# Fitting a minibinder to a Chloroflexota replication protein

The surface covered by this 75-residue minibinder was a patch of helices and adjoining loops on a replication protein from Chloroflexota, with greasy side chains set among polar and charged ones. All structures and binding outcomes here were computed, not measured.

Target sequence: MTQIIKTFTPGKEREQLSKAIVITIRNFMRQTEPDADTVDMVAFIILALREISDGIDQSVAAWEKRGYWVKADKYRLEWQWTGEFSSKLGLAFDALEWKTISTLLIEIMHRFGNLKVSDRHRMGKPWMGANLQYQKQRK

Starting binder: NEDEEEALEILIELLRRLGFTEEEVELFKKFIERHGRPSLIGVYRIIIIVRRSSGDTDPVDQRLVERLRELLRRQ

In silico complex, binder last:
Amino acid sequence: MTQIIKTFTPGKEREQLSKAIVITIRNFMRQTEPDADTVDMVAFIILALREISDGIDQSVAAWEKRGYWVKADKYRLEWQWTGEFSSKLGLAFDALEWKTISTLLIEIMHRFGNLKVSDRHRMGKPWMGANLQYQKQRK
Amino acid sequence: NEDEEEALEILIELLRRLGFTEEEVELFKKFIERHGRPSLIGVYRIIIIVRRSSGDTDPVDQRLVERLRELLRRQ
């Protein structure tokens, strides 16, 4: 097994996280009432956007250290919304502001509008346990 | 179809009554235009979540929700 496969993991992880976010929002919209799954779904989206943003920050930092400023700026501009939205959604979630939560989920779907995610995906329920994880990370 | 048009009108009125801004209402409308009937049902469910979290017991809102639910159950 070559190390080249390992070096493409961040981009593949970002793609899978993006698809998982879309799948989670689709499932959020299929719910008739808020319950434990609803809370987990929002928490997952916050964490997934943060993970995407952190991965982008690491890539940008690596390019800046090598002097690739134009590439770093392009990459940042394309993805900086993920960190911003994770933070906004986290604040709304912590305050239980469901109107704001709902608007942000719609905006995220617009941002991922060109991402193709099959209704017959095999990701299961990626949000399971996310609220417990989120609450631990807040501390 | 006519049921979906009436459902959309009721949904938009409910969004406004719940305090969504016109800019926010436009985001929901664009989402529904892009994704069709499944998104209409999805936004209906968002309305249910928002009503419950805010404690909305207004009988006008209740009647609108009941009508919207009936329209969305039809095929």

At the outset, the binder's second helix lay mainly along target residues S102 to G113, while its third covered target F28 to P34, along with W98 and K99. Each mutant was built on and compared with the best design so far, called the parent sequence.

## K30->R and H35->F

Computationally, the binder carrying K30->R and H35->F bound more favorably than the starting design. On the binder's second helix, position 30 only grazed target H110 as either residue. H35 had no steady partner, whereas F35 rested on target G113, where the absent side chain may leave room for a ring. Neither substitution was tested alone, and both entered the parent sequence.

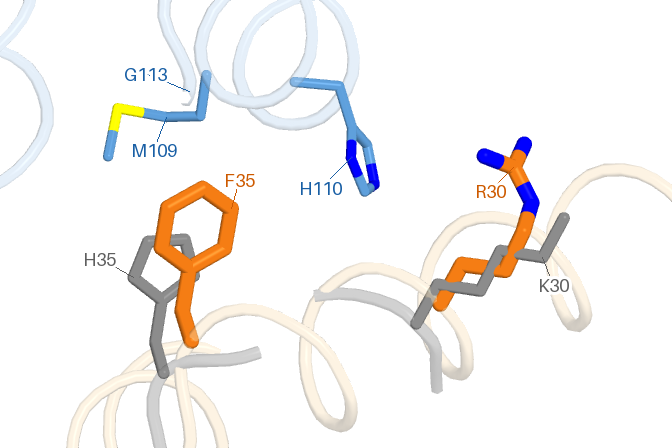
Binder H35->F and K30->R beside target M109, H110 and G113, with old side chains gray, new ones orange and target residues blue. Throughout, dashed lines are the polar contacts of just the one model drawn; the discussion ignores those that don't recur across predictions.

## R52->K

R52->K left predicted binding essentially as it was. On the third helix, lysine kept arginine's packing and salt bridge with target E33, suggesting that either positive side chain could serve. The parent sequence retained R52.

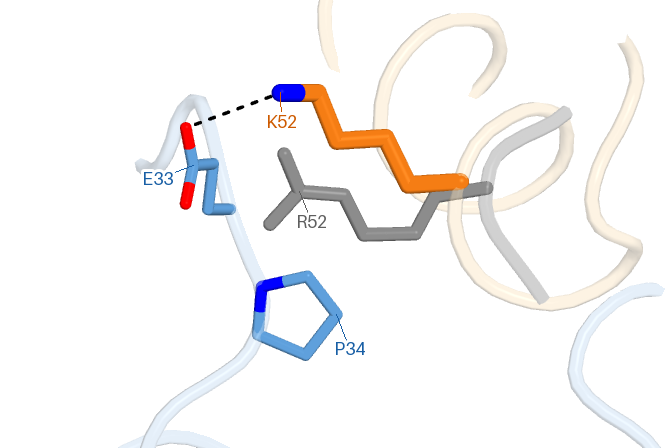
Binder R52->K near target E33 and P34.

## R34->M

R34->M was strongly unfavorable in the model. Near the end of the second helix, arginine had hydrogen-bonded to the target's H110 backbone and leaned on G113. Methionine merely lay against H110, and its inability to donate that bond probably contributed. R34 stayed.

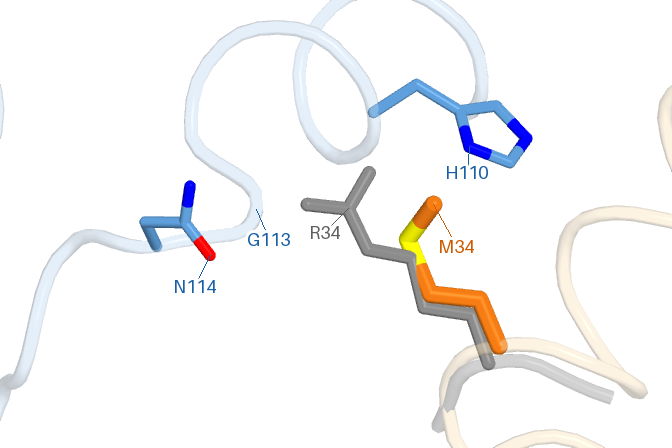
Binder R34->M near target H110, G113 and N114.

## L27->M and I49->V

When L27->M and I49->V were tried, modelled binding dropped sharply. Binder M27, on the second helix, kept target T103 and I106 but lost E107. The shorter V49, on the third, traded target F28 and P34 for W98. Either change could have loosened the fit, and neither was kept.

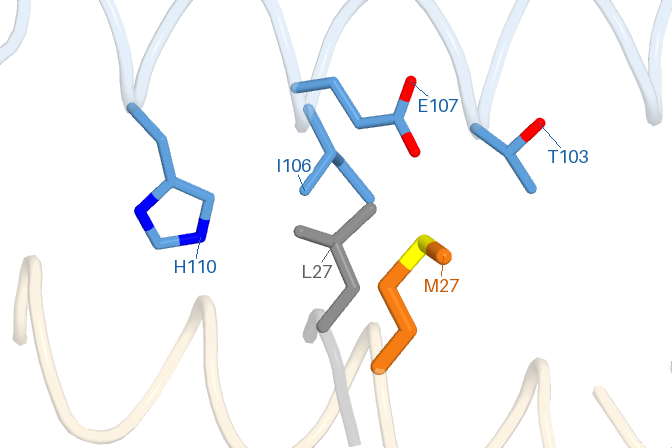
Binder L27->M near target T103, I106 and E107.

## R45->V

With R45->V, predicted binding came out about equal to the parent sequence. This third-helix arginine had touched target M29 and R30 and hydrogen-bonded to the latter's backbone. Valine touched target M29 and Q31 instead, so that bond seemed dispensable. The substitution was not adopted.

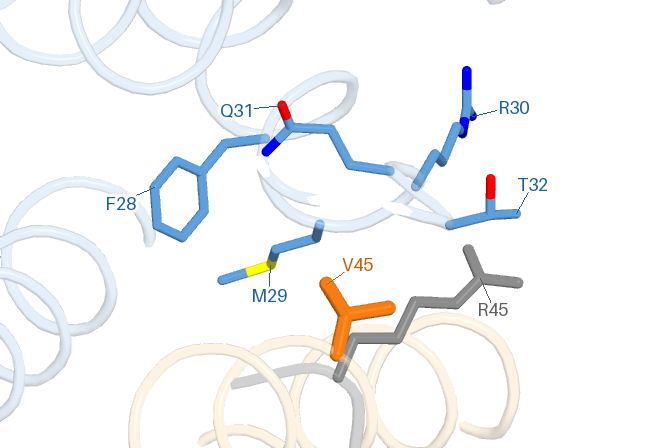
Binder R45->V near target M29, R30 and Q31.

## E24->D and F35->L

Swapping in E24->D and F35->L gave a much weaker predicted binder. On the second helix, D24 settled against target T103, which E24 had only brushed, but L35 lost the ring's contact with target G113. That loss was a plausible cause, though not an isolated one. Both were discarded.

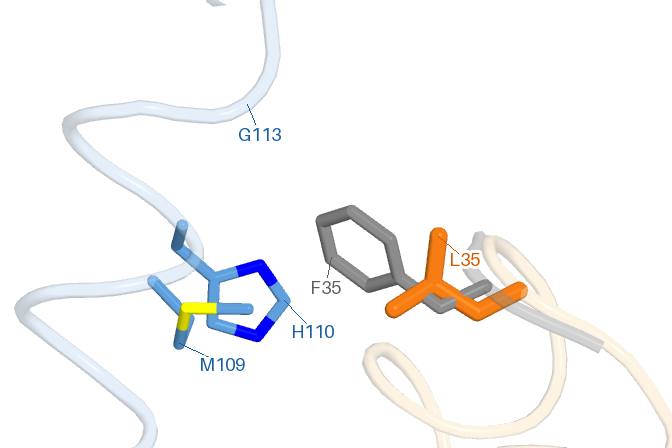
Binder F35->L near target M109, H110 and G113.

## F20->H and F31->S

Computationally, the mutant carrying F20->H and F31->S bound far less favorably than the parent sequence. Binder H20, in a loop, still lay against target K99. On the second helix, F31 had covered target M29, I106 and M109, while serine met only H110, through packing and a backbone hydrogen bond. Uncovering that hydrophobic cluster probably hurt, and the pair was dropped.

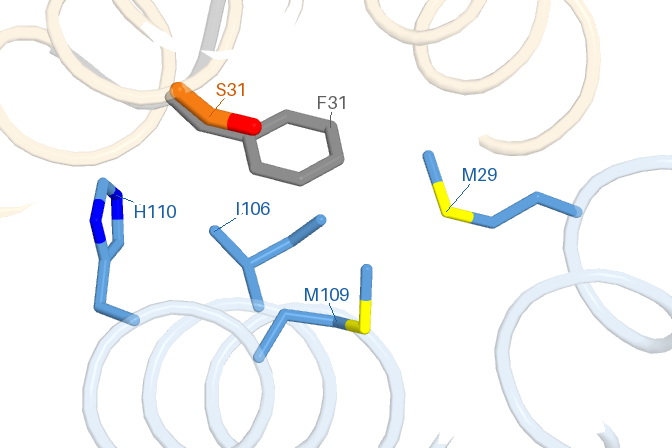
Binder F31->S near target M29, I106, M109 and H110.

## F20->T and L27->S

F20->T with L27->S weakened predicted binding. Binder T20 scarcely reached target K99. S27 replaced leucine's packing on target T103, I106 and E107 with a hydrogen bond to E107 and a backbone one to H110. These bonds apparently did not repay the lost bulk at the two positions, so the parent sequence stood.

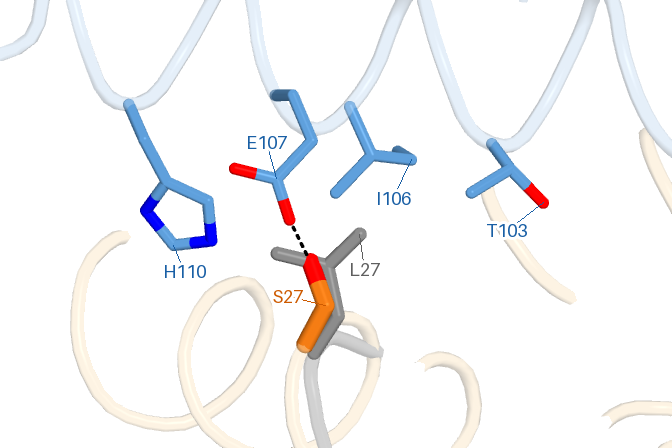
Binder L27->S near target T103, I106, E107 and H110.

## R45->D and I49->Y

R45->D with I49->Y was computed to be highly unfavorable. Binder Y49 spread across target Q31 to P34, T38 and W98, while D45 left target M29 and R30 for T32. A negative charge near target E33, or a partly buried tyrosine hydroxyl, might have outweighed the broader packing. Neither substitution survived.

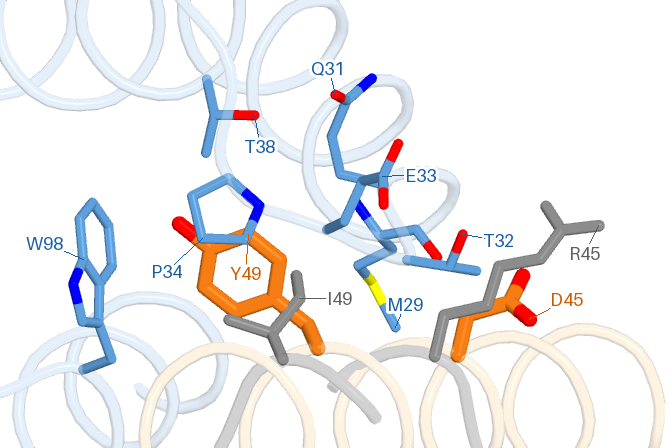
Binder I49->Y and R45->D near target M29, T32, P34, T38 and W98.

## R34->E and F35->M

After R34->E and F35->M, binding fell steeply in the model. Binder E34 hydrogen-bonded to target H110, but no longer to its backbone, and M35 only skimmed target M109. Both positions lost target G113, which suggested that this end of the site mattered. The parent sequence was unchanged.

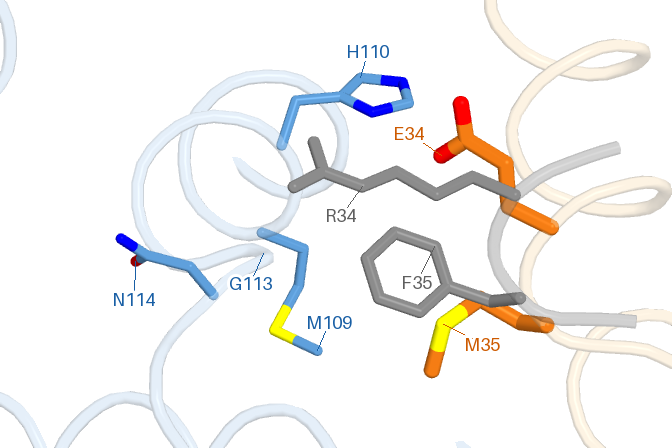
Binder R34->E and F35->M near target M109, H110 and G113.

## F35->L and R45->D

With F35->L and R45->D, predicted binding came out weaker than for the parent sequence. Binder L35 again found no steady partner. D45 touched target M29 and T32 without arginine's bond to the target's R30 backbone. Each substitution had now appeared in two unfavorable pairs, but never alone, and neither was kept.

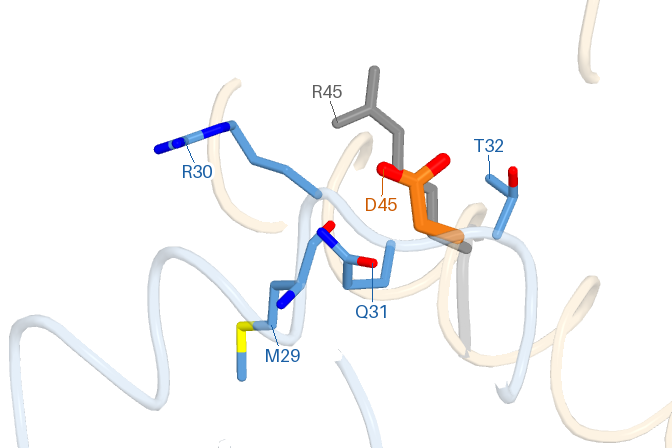
Binder R45->D near target M29, R30 and T32.

## I49->E

Swapping in I49->E left a roughly equally good binder, according to the prediction. Glutamate kept target P34 and exchanged target F28 for W98. Its methylenes may have supplied enough packing while its charge reached solvent. I49 remained in the parent sequence.

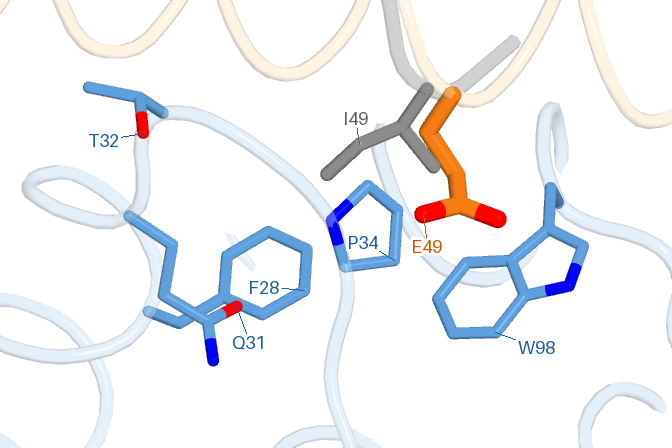
Binder I49->E near target F28, P34 and W98.

## E66->D

Computationally, the binder carrying E66->D bound more favorably than the parent sequence. Neither residue at this fourth-helix position made steady contact with the target, so the contacts did not explain the gain. D66 was carried forward.

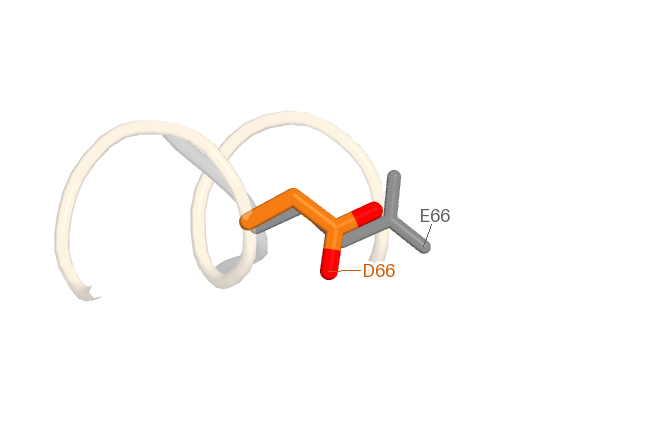
Binder E66->D, with no target residue close enough to be drawn.

## R45->N and I49->F

R45->N with I49->F strengthened predicted binding. Binder N45 hydrogen-bonded to the target's M29 backbone and touched T32. In the updated parent sequence, I49 had contacted target Q31 to P34 and W98, and phenylalanine added target F28 and T38. This resembled the tyrosine and aspartate pairing without its hydroxyl or negative charge, either of which might explain the difference. Both substitutions were adopted, with the credit unresolved.

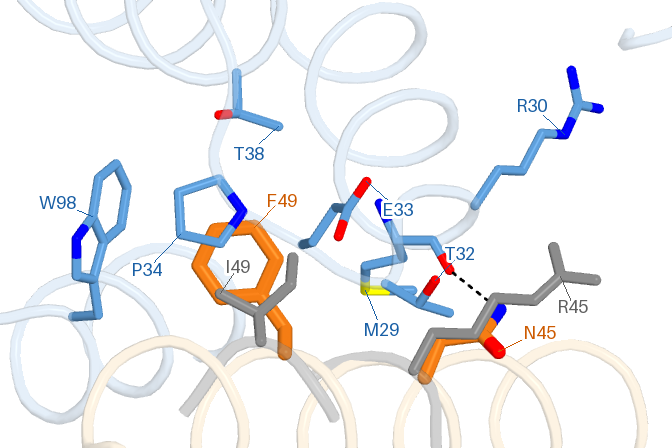
Binder I49->F and R45->N near target M29, T32, P34, T38 and W98.

## F49->M and S53->Y

F49->M with S53->Y was very unfavorable in the prediction. Binder M49 lost target Q31, T32 and E33, while Y53, a turn further along the third helix, kept target W98 but lost P34. Reduced coverage of the target loop may have been responsible. Both were rejected.

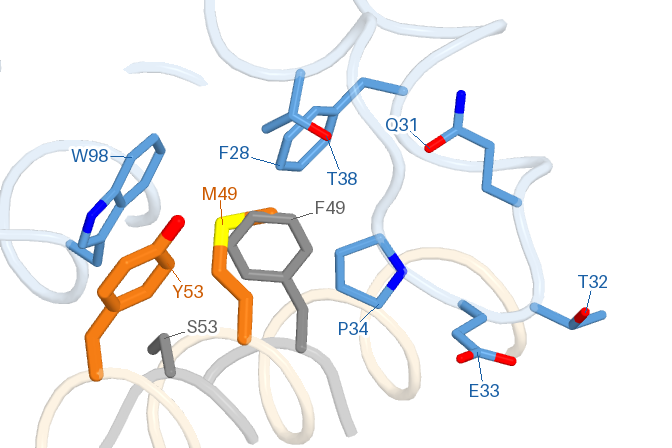
Binder F49->M and S53->Y near target T32, E33, P34 and W98.

## N45->L and I48->S

When N45->L and I48->S were tried, modelled binding dropped heavily. Binder L45 could not form asparagine's bond to the target's M29 backbone, and S48, also on the third helix, hardly touched target T32, where isoleucine had packed. Binder R52 lost its hydrogen bonds to T32 too, suggesting a loosened hold on that loop. Neither substitution was kept.

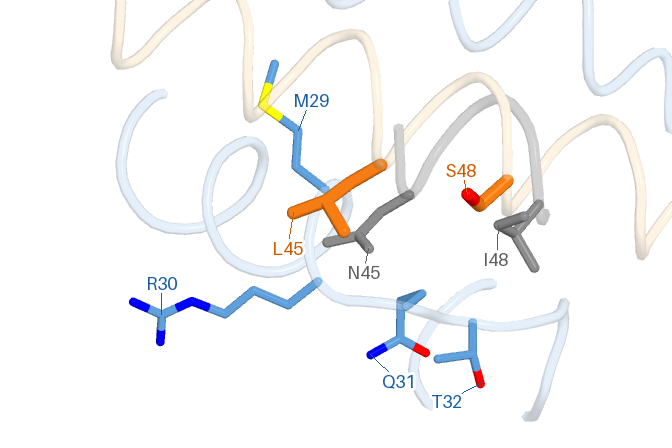
Binder N45->L and I48->S near target M29, Q31 and T32.

## What this target wants from a binder

The best design combined K30->R, H35->F, R45->N, I49->F and E66->D. It had a confidently modelled interface and was predicted to bind far better than the start.

Final binder: NEDEEEALEILIELLRRLGFTEEEVELFKRFIERFGRPSLIGVYNIIIFVRRSSGDTDPVDQRLVDRLRELLRRQ

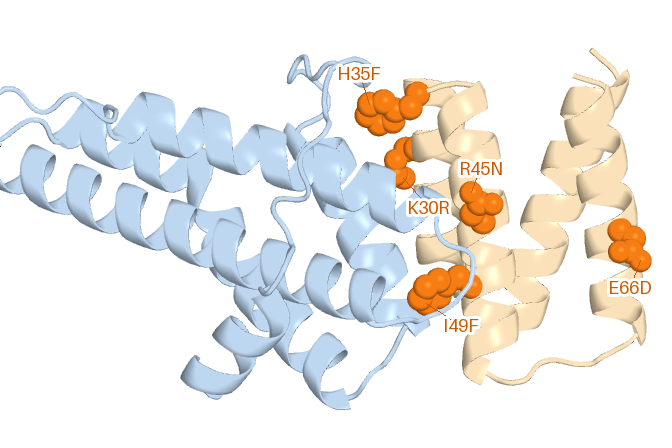
The whole final complex, with the target pale blue, the binder pale orange and side chains that differ from the start as orange spheres.

On the binder's second helix, the predictions favored hydrophobic bulk: L27 against target T103, I106 and E107, and F31 over target M29, I106 and M109. They also favored a long hydrogen-bond donor, R34, at the target's H110 backbone, and an aromatic F35 on target G113. Of these, only R34 was tested alone.

On the third helix, they favored binder F49 spanning target F28, the Q31 to P34 loop and W98, together with a neutral, polar N45. Binder I48 against target T32, a small residue at 53 and a positive charge at 52 facing target E33 completed the pattern.

The predictions argued against replacing binder R34 and, on evidence from paired substitutions, against serine at 27, 31 or 48, leucine at 35 and aspartate at 45. More contact did not guarantee better predicted binding, as the Y49 mutant showed.